# Reading a nanobody interface on a phage integrase SAM-like domain

A lysine sits on a helix of the target about one turn from a glutamate, so an approaching binder meets opposite charges side by side. The target is a phage integrase SAM-like domain-containing protein from Flavobacterium, possibly a single domain of it, and the binder is a nanobody.

Target sequence: MLISIFQYHNNKIKELVGKEYAPGTLELYKTSLSHTIEFLQWKYKVSDIEINKIDRAFITEYEFWLRSVRNCANNTAVKYIKNFSEIMKLCLAND

Starting nanobody: EVQLVESGGGLVQAGDSLRLSCTASGRTSSDYVTAWFRQAPGKEREFVSVIWLLSGGTDYADSVRGRFSISADSAKNTVYLQMNSLKPEDTAVYYCAVVDINNVGNVRKPEDYQHWGQGTQVTVSS

The predicted pose of the binder on its target:
């Protein structure tokens, strides 16, 4: 499940703030988590989603939502998508 | 650890407005998802509104959408619920609740919130 893995990853980053991660890095991941939760509620009316149901259409709609509904600046939306992609890579690596 | 205190309730007439406040003290955090719930006599707690403090995003129950507005003042550690065009059906005890974004499940379910205020009574007479 995407949100639970994202939450797990953020809690691991939190343990490493000041060592391997700047405090601002954790804040970006937490904000990305918030937007992901909000998008799932907005688009699908669900609190979480299975990783195998995340396809290219999902990513395209999420990026559109960030730019249009949340009115994120271009560079900010890119950062949120990058953080989301890192979580997806971790999900695929661990099943 | 975090304490929540609601205020601003009272007795009003249909069509009136009220603003509720939820002030946090102790271990406050911008990581909180903050929600308002309400409970009418003999009914279960019902979702009213939510704000994601990190992003500023908001959502509302359909029954209050367009009439209620949730906002935050981070400098005061306070979340507000502006209630306009009040109806007798809005009569309830209103509670604020918080949960850390890293622990949240379903934002519309009361059981997924970690900390609750004591509630403030809102009574709307016809």
């Amino acid at each position: 499940m995407l949100i639970s893995i994202f939450q797990y990853h953020n809690n691991k980053i939190k343990e490493l703030v000041g060592k391997e991660y700047a405090p601002g890095t954790l804040e970006l991941y937490k904000t990305s988590l918030s937007h992901t939760i909000e998008f799932l509620q907005w688009k699908y009316k669900v609190s979480d989603i299975e990783i195998n149901k995340i396809d290219r259409a999902f990513i395209t709609e999420y990026e559109f939502w960030l730019r249009s509904v949340r009115n994120c600046a271009n560079n900010t939306a890119v950062k949120y998508i990058k953080n989301f992609s890192e979580i997806m890579k971790l999900c695929l690596a661990n099943d | 650890e975090v304490q929540l205190v609601e205020s601003g309730g009272g007795l009003v007439q249909a069509g009136d407005s009220l603003r509720l406040s939820c002030t946090a003290s102790g271990r406050t955090s911008s990581d909180y998802v903050t929600a308002w719930f309400r409970q009418a006599p003999g009914k279960e707690r019902e979702f009213v509104s939510v704000i994601w403090l990190l992003s500023g995003g908001t959502d509302y129950a359909d029954s209050v959408r367009g009439r209620f507005s949730i906002s935050a003042d981070s400098a005061k550690n306070t979340v507000y619920l502006q209630m306009n065009s009040l109806k007798p059906e809005d009569t309830a005890v209103y509670y604020c609740a918080v949960v850390d974004i890293n622990n949240v499940g379903n934002v519309r379910k009361p059981e997924d919130y970690q900390h609750w205020g004591q509630g403030t009574q809102v009574t709307v007479s016809s």

Residues are numbered sequentially along each chain, without an antibody numbering scheme. All structures and binding effects described here are computed, and none is measured. Each step makes a substitution in the parent sequence, meaning the best design up to that point.

## Step 1: N102S

The nanobody's N102, in CDR3, hydrogen-bonds to target N10. The predicted binding call for N102S is a large loss. No reliable complex emerges, perhaps because serine is too short to reach N10.

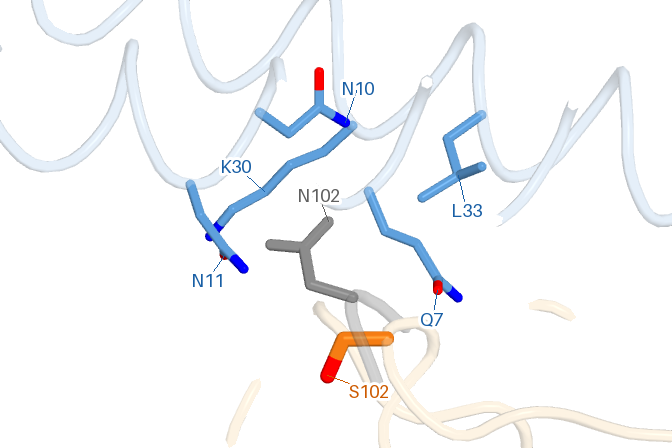
N102S near target Q7, N10 and N11, with the old side chain in gray, the new one in orange and target residues in blue. Only one of the repeated predictions is pictured each time, with dashes for its possible hydrogen bonds; the text follows the consensus of the predictions, so the two can differ.

## Step 2: G57K

G57, in CDR2, only grazes target E38 and R70. Once G57K is made, the predicted interaction is severely undermined. The variant cannot be placed with confidence. Lysine could in principle pair with E38, but there may be no room for it.

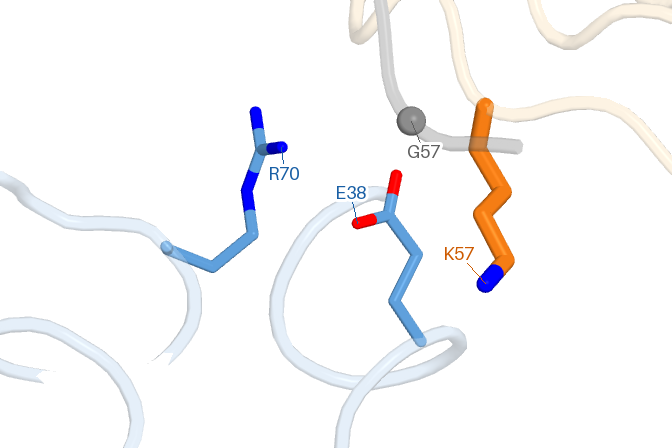
G57K with target E38 and R70.

## Step 3: D31N

D31, in CDR1, packs against target K30 and forms a salt bridge with it, while lying near the like-charged E27. The D31N variant is predicted to engage the target far less strongly than the parent sequence. Its pose is uncertain. Asparagine keeps the shape but not the charge, suggesting that attraction to K30 outweighs repulsion from E27.

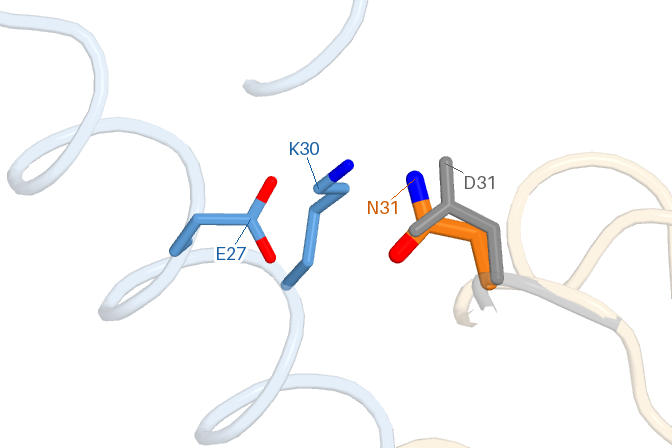
D31N laid onto the earlier pose, with target E27 and K30.

## Step 4: S55T

S55, in CDR2, rests against target H35 and hydrogen-bonds to E38, while its backbone bonds to R70. In the prediction, S55T seems to help binding, and it enters the parent sequence. The contacts are unchanged. Threonine keeps the hydroxyl, and its added methyl may improve the fit or steady the loop.

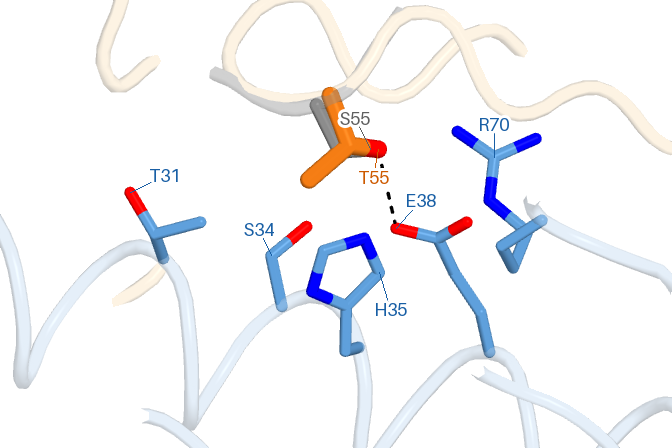
S55T among target H35, E38 and R70.

## Step 5: V104T

V104, in CDR3, hydrogen-bonds through its backbone to target Q7. The V104T variant's predicted affinity sinks far below that of the parent sequence. No dependable pose results. A backbone bond does not explain this, though a polar side chain might unsettle the loop.

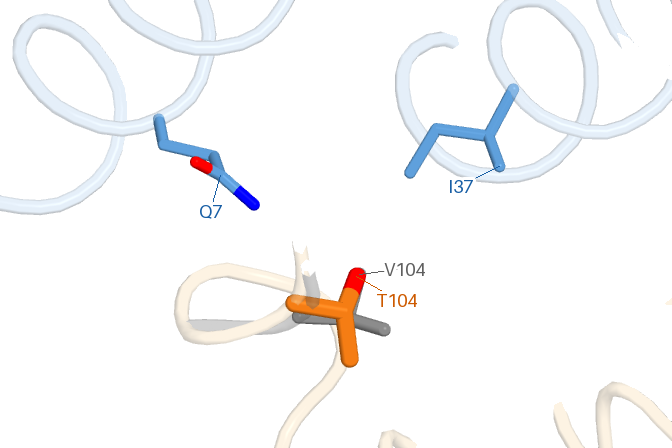
V104T laid onto the earlier pose, with target Q7 and I37.

## Step 6: N102S

With T55 in place, N102 still hydrogen-bonds to target N10. If N102S is applied now, binding is expected to drop sharply. The complex is again unresolved, so T55 does not appear to compensate for the missing amide.

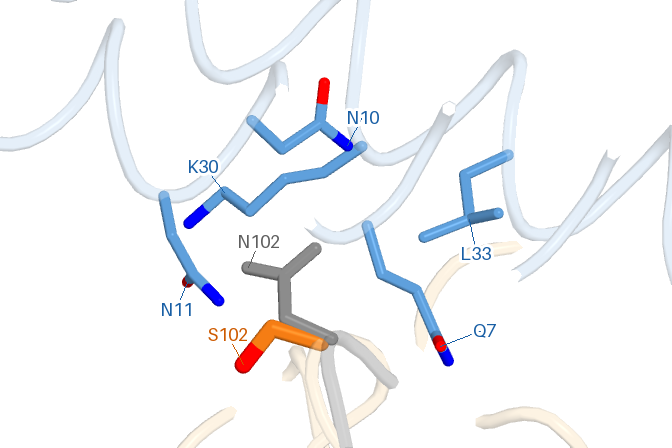
N102S laid onto the earlier pose, near target Q7, N10 and N11.

## Step 7: W52F

W52, in CDR2, lies against target I37 and E38. The computed binding call for W52F is a gain, and the parent sequence becomes W52F/S55T. Phenylalanine keeps the same partners. Its smaller ring may settle more comfortably against I37 and the aliphatic part of E38.

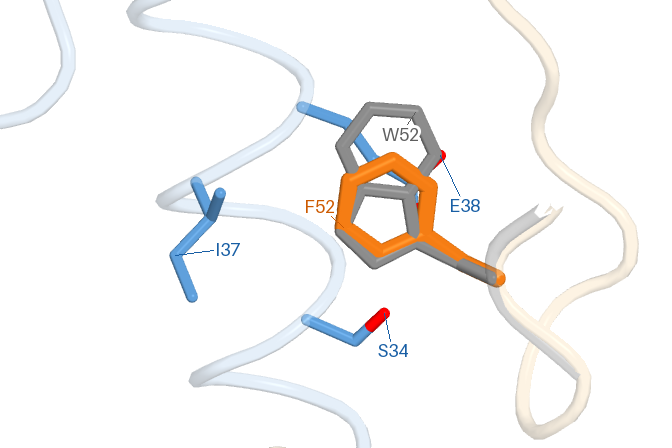
W52F with target S34, I37 and E38.

## Step 8: N102S

In the W52F/S55T background, N102 retains its bond to target N10. Once N102S is made, the modelled interaction is weakened, though less drastically than before. This time a pose is available, in which serine merely brushes target Q7 and N11. The N10 bond is gone, supporting the idea that reach matters.

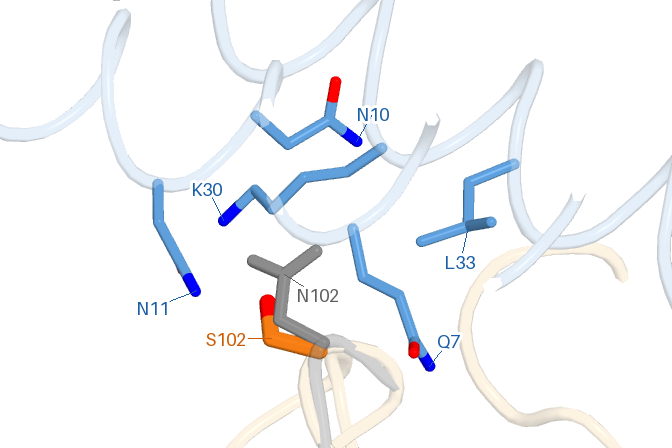
N102S near target Q7, N10 and N11.

## Step 9: G56H

G56, in CDR2, makes only glancing contact with target R70. The G56H variant is predicted to engage the target about as strongly as the parent sequence, which keeps its glycine. Histidine likewise only skims R70, so this position probably lies at the rim of the interface.

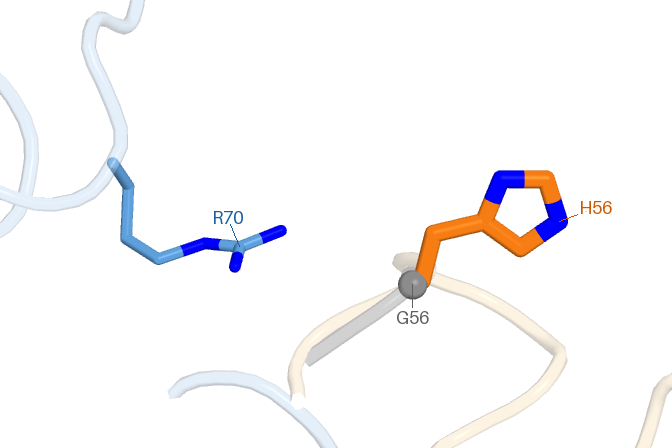
G56H beside target R70.

## Step 10: T55I

T55 packs against target H35 and hydrogen-bonds to E38 and, through its backbone, to R70. In the prediction, T55I seems to hurt binding badly. No convincing complex forms. Isoleucine is branched like threonine but larger and without a hydroxyl, so losing the E38 bond is a likely cause.

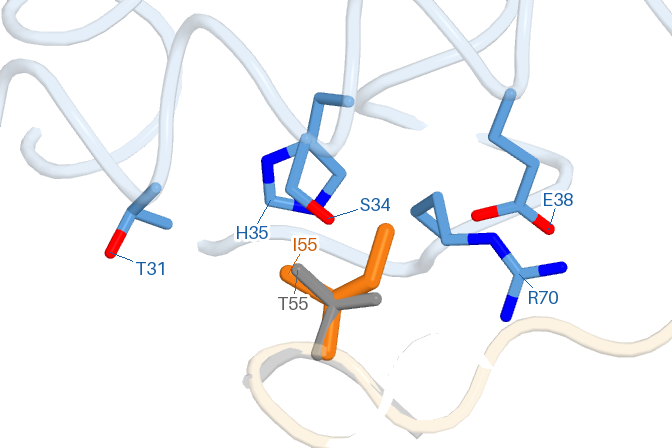
T55I among target H35, E38 and R70.

## Step 11: F52E

The ring of F52 covers target I37 and E38. The F52E variant's computed affinity falls far below that of the parent sequence. Its placement is unreliable. Glutamate presumably suits neither neighbor, offering little nonpolar surface to I37 and a like charge to E38.

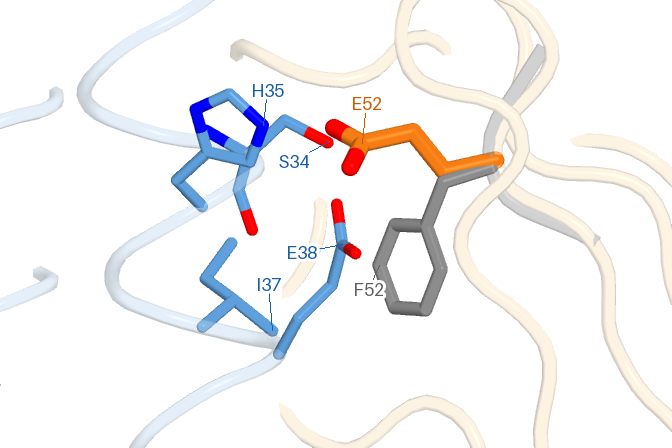
F52E laid onto the earlier pose, with target I37 and E38.

## Step 12: N103S

N103, in CDR3, has only marginal contact with target Q7. If N103S is applied, binding is expected to stay roughly flat, and the substitution is not kept. Serine is just as peripheral, suggesting that this amide contributes little.

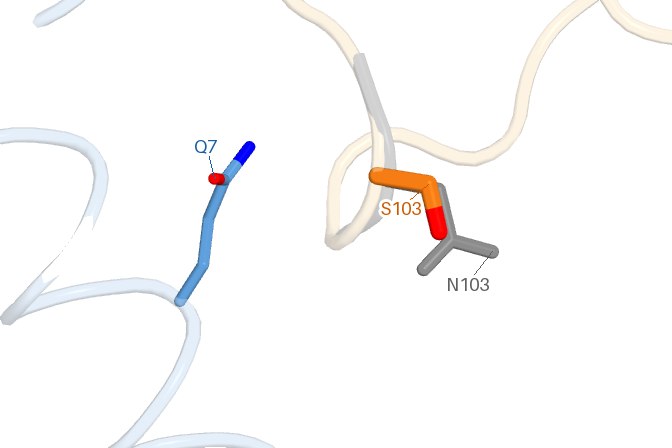
N103S beside target Q7.

## Step 13: G57F

G57 still makes only faint contact with target E38 and R70. The predicted binding call for G57F is a large loss. The new ring packs against E38, and the nanobody's F52 gains contact with target S34, so the contacts do not explain the result. Taken with G57K, it suggests that the loop needs glycine's small size or backbone freedom.

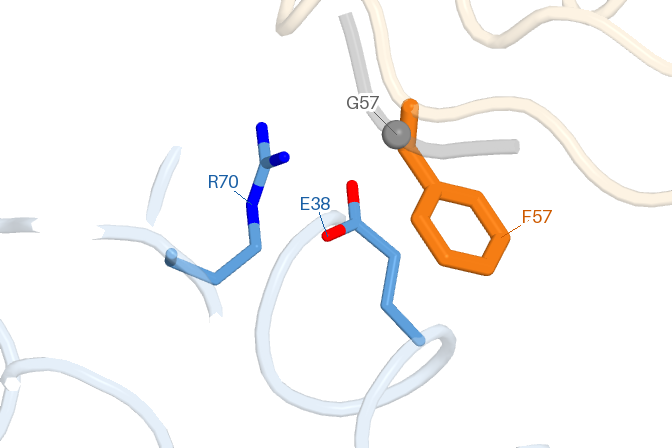
G57F with target E38 and R70.

## Step 14: I101W

I101, in CDR3, packs against target L33, S34 and I37, and its backbone bonds to Q7. Once I101W is made, the predicted interaction is undermined. Tryptophan lies against target N10, K30 and L33, giving up S34, I37 and the Q7 bond. The nanobody's N102 switches its bond from N10 to N11, and V104 now meets I37. The large ring appears to displace the loop.

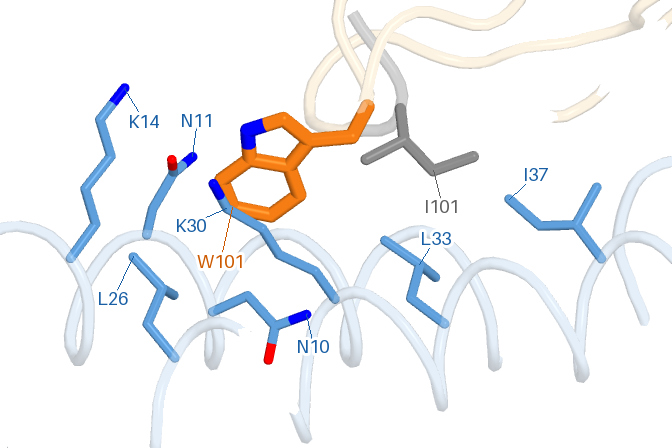
W101, from I101W, among target N10, K30, L33 and I37.

## Step 15: L54I

L54, in CDR2, rests on target K30 and T31 in the current model. The L54I variant is predicted to engage the target more strongly, and the parent sequence becomes W52F/L54I/S55T. Isoleucine keeps K30, while the contact with T31 passes to the nanobody's T55. Branching nearer the backbone may let these neighbors fit the helix better.

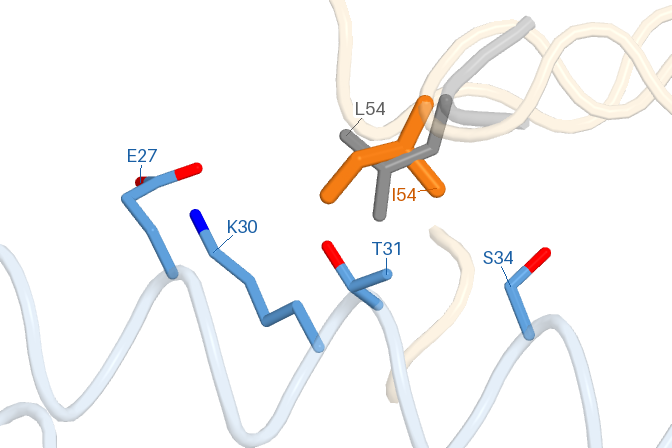
L54I with target K30 and T31.

## Step 16: I101L

I101 continues to pack against target L33, S34 and I37, with its backbone bonded to Q7. In the prediction, I101L seems to hurt binding. Leucine keeps Q7, L33 and S34 but trades I37 for K30, and the nanobody's N102 again shifts from N10 to N11. Since leucine matches isoleucine in size, shape probably matters as well as bulk.

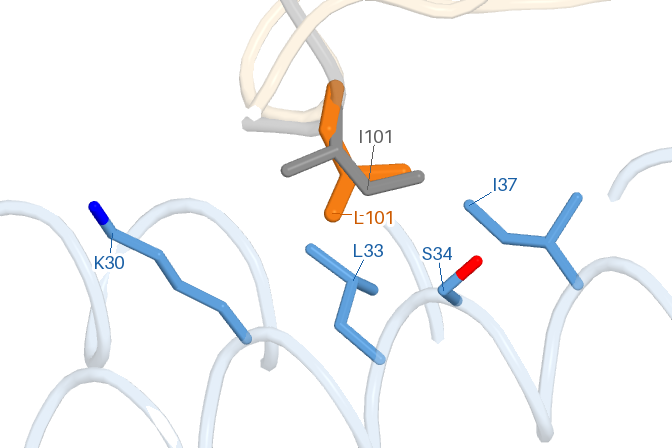
I101L among target K30, L33, S34 and I37.

## Step 17: D31N

In the current parent sequence, D31 keeps its salt bridge to target K30, close to E27. The D31N variant's predicted affinity sinks far below that of the parent. Asparagine still packs against K30, but the salt bridge is lost. The nanobody's N102 gains packing and a hydrogen bond with target Q7, and the contact with target T31 moves from T55 to I54. These adjustments apparently cannot replace the charge pair.

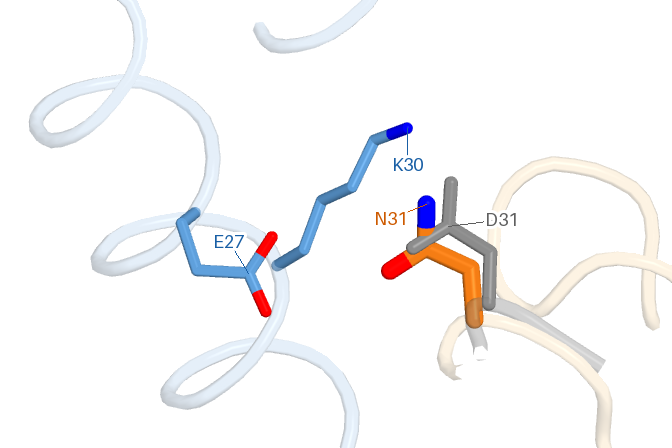
D31N with target E27 and K30.

## Step 18: D31R

D31 presents a negative charge to both target K30 and E27. If D31R is applied, binding is expected to fall steeply. No trustworthy pose is found. Arginine might have paired with E27, but it forfeits the salt bridge and probably repels K30.

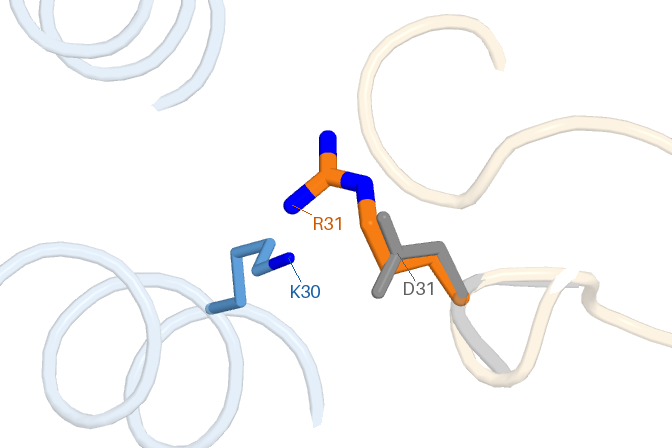
D31R laid onto the earlier pose, with target K30.

## Step 19: D31Q

The short side chain of D31 pairs with target K30 near E27. The computed binding call for D31Q is a large loss. The binding mode is left undetermined. Glutamine is longer and polar but uncharged, which again points to the negative charge as the likely requirement.

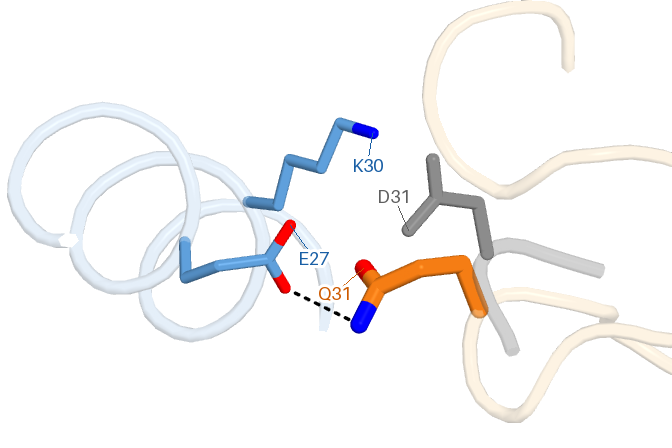
D31Q with target E27 and K30.

## The W52F/L54I/S55T design

The best design overall carries W52F/L54I/S55T, all conservative substitutions in CDR2. Its interface is modelled with confidence, and it is predicted to bind far better than the starting nanobody.

Final sequence: EVQLVESGGGLVQAGDSLRLSCTASGRTSSDYVTAWFRQAPGKEREFVSVIFLITGGTDYADSVRGRFSISADSAKNTVYLQMNSLKPEDTAVYYCAVVDINNVGNVRKPEDYQHWGQGTQVTVSS

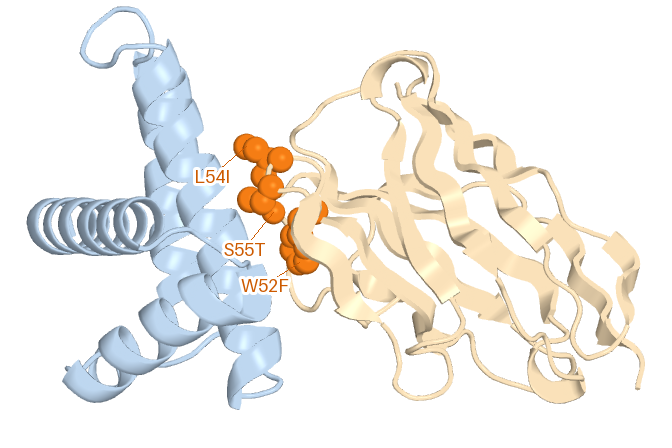
The final complex, with the target in pale blue, the nanobody in pale orange and the substituted side chains as orange spheres.

## What this target asks of a binder

The predictions favor aspartate at binder position 31, paired with target K30 despite the nearby E27. In CDR2 they favor phenylalanine at 52 against target I37 and E38, isoleucine at 54 against K30, and threonine at 55, which packs against T31 and H35 and offers a hydroxyl to E38.

In CDR3, they favor isoleucine at 101 over target L33, S34 and I37, asparagine at 102 to reach N10, and valine at 104. The backbones of 101 and 104 bond to target Q7, and the nanobody's N106 adds an untested contact with target S47. Positions 56 and 103 tolerate the substitutions tried, without predicted benefit.

The same predictions argue against neutralizing or reversing the charge at 31, placing an acid at 52, removing the hydroxyl at 55 or replacing G57 with a large residue. They also disfavor reshaping 101, shortening 102 and making 104 polar. Overall, they favor small refinements of nonpolar shape that leave the existing salt bridge and hydrogen bonds intact.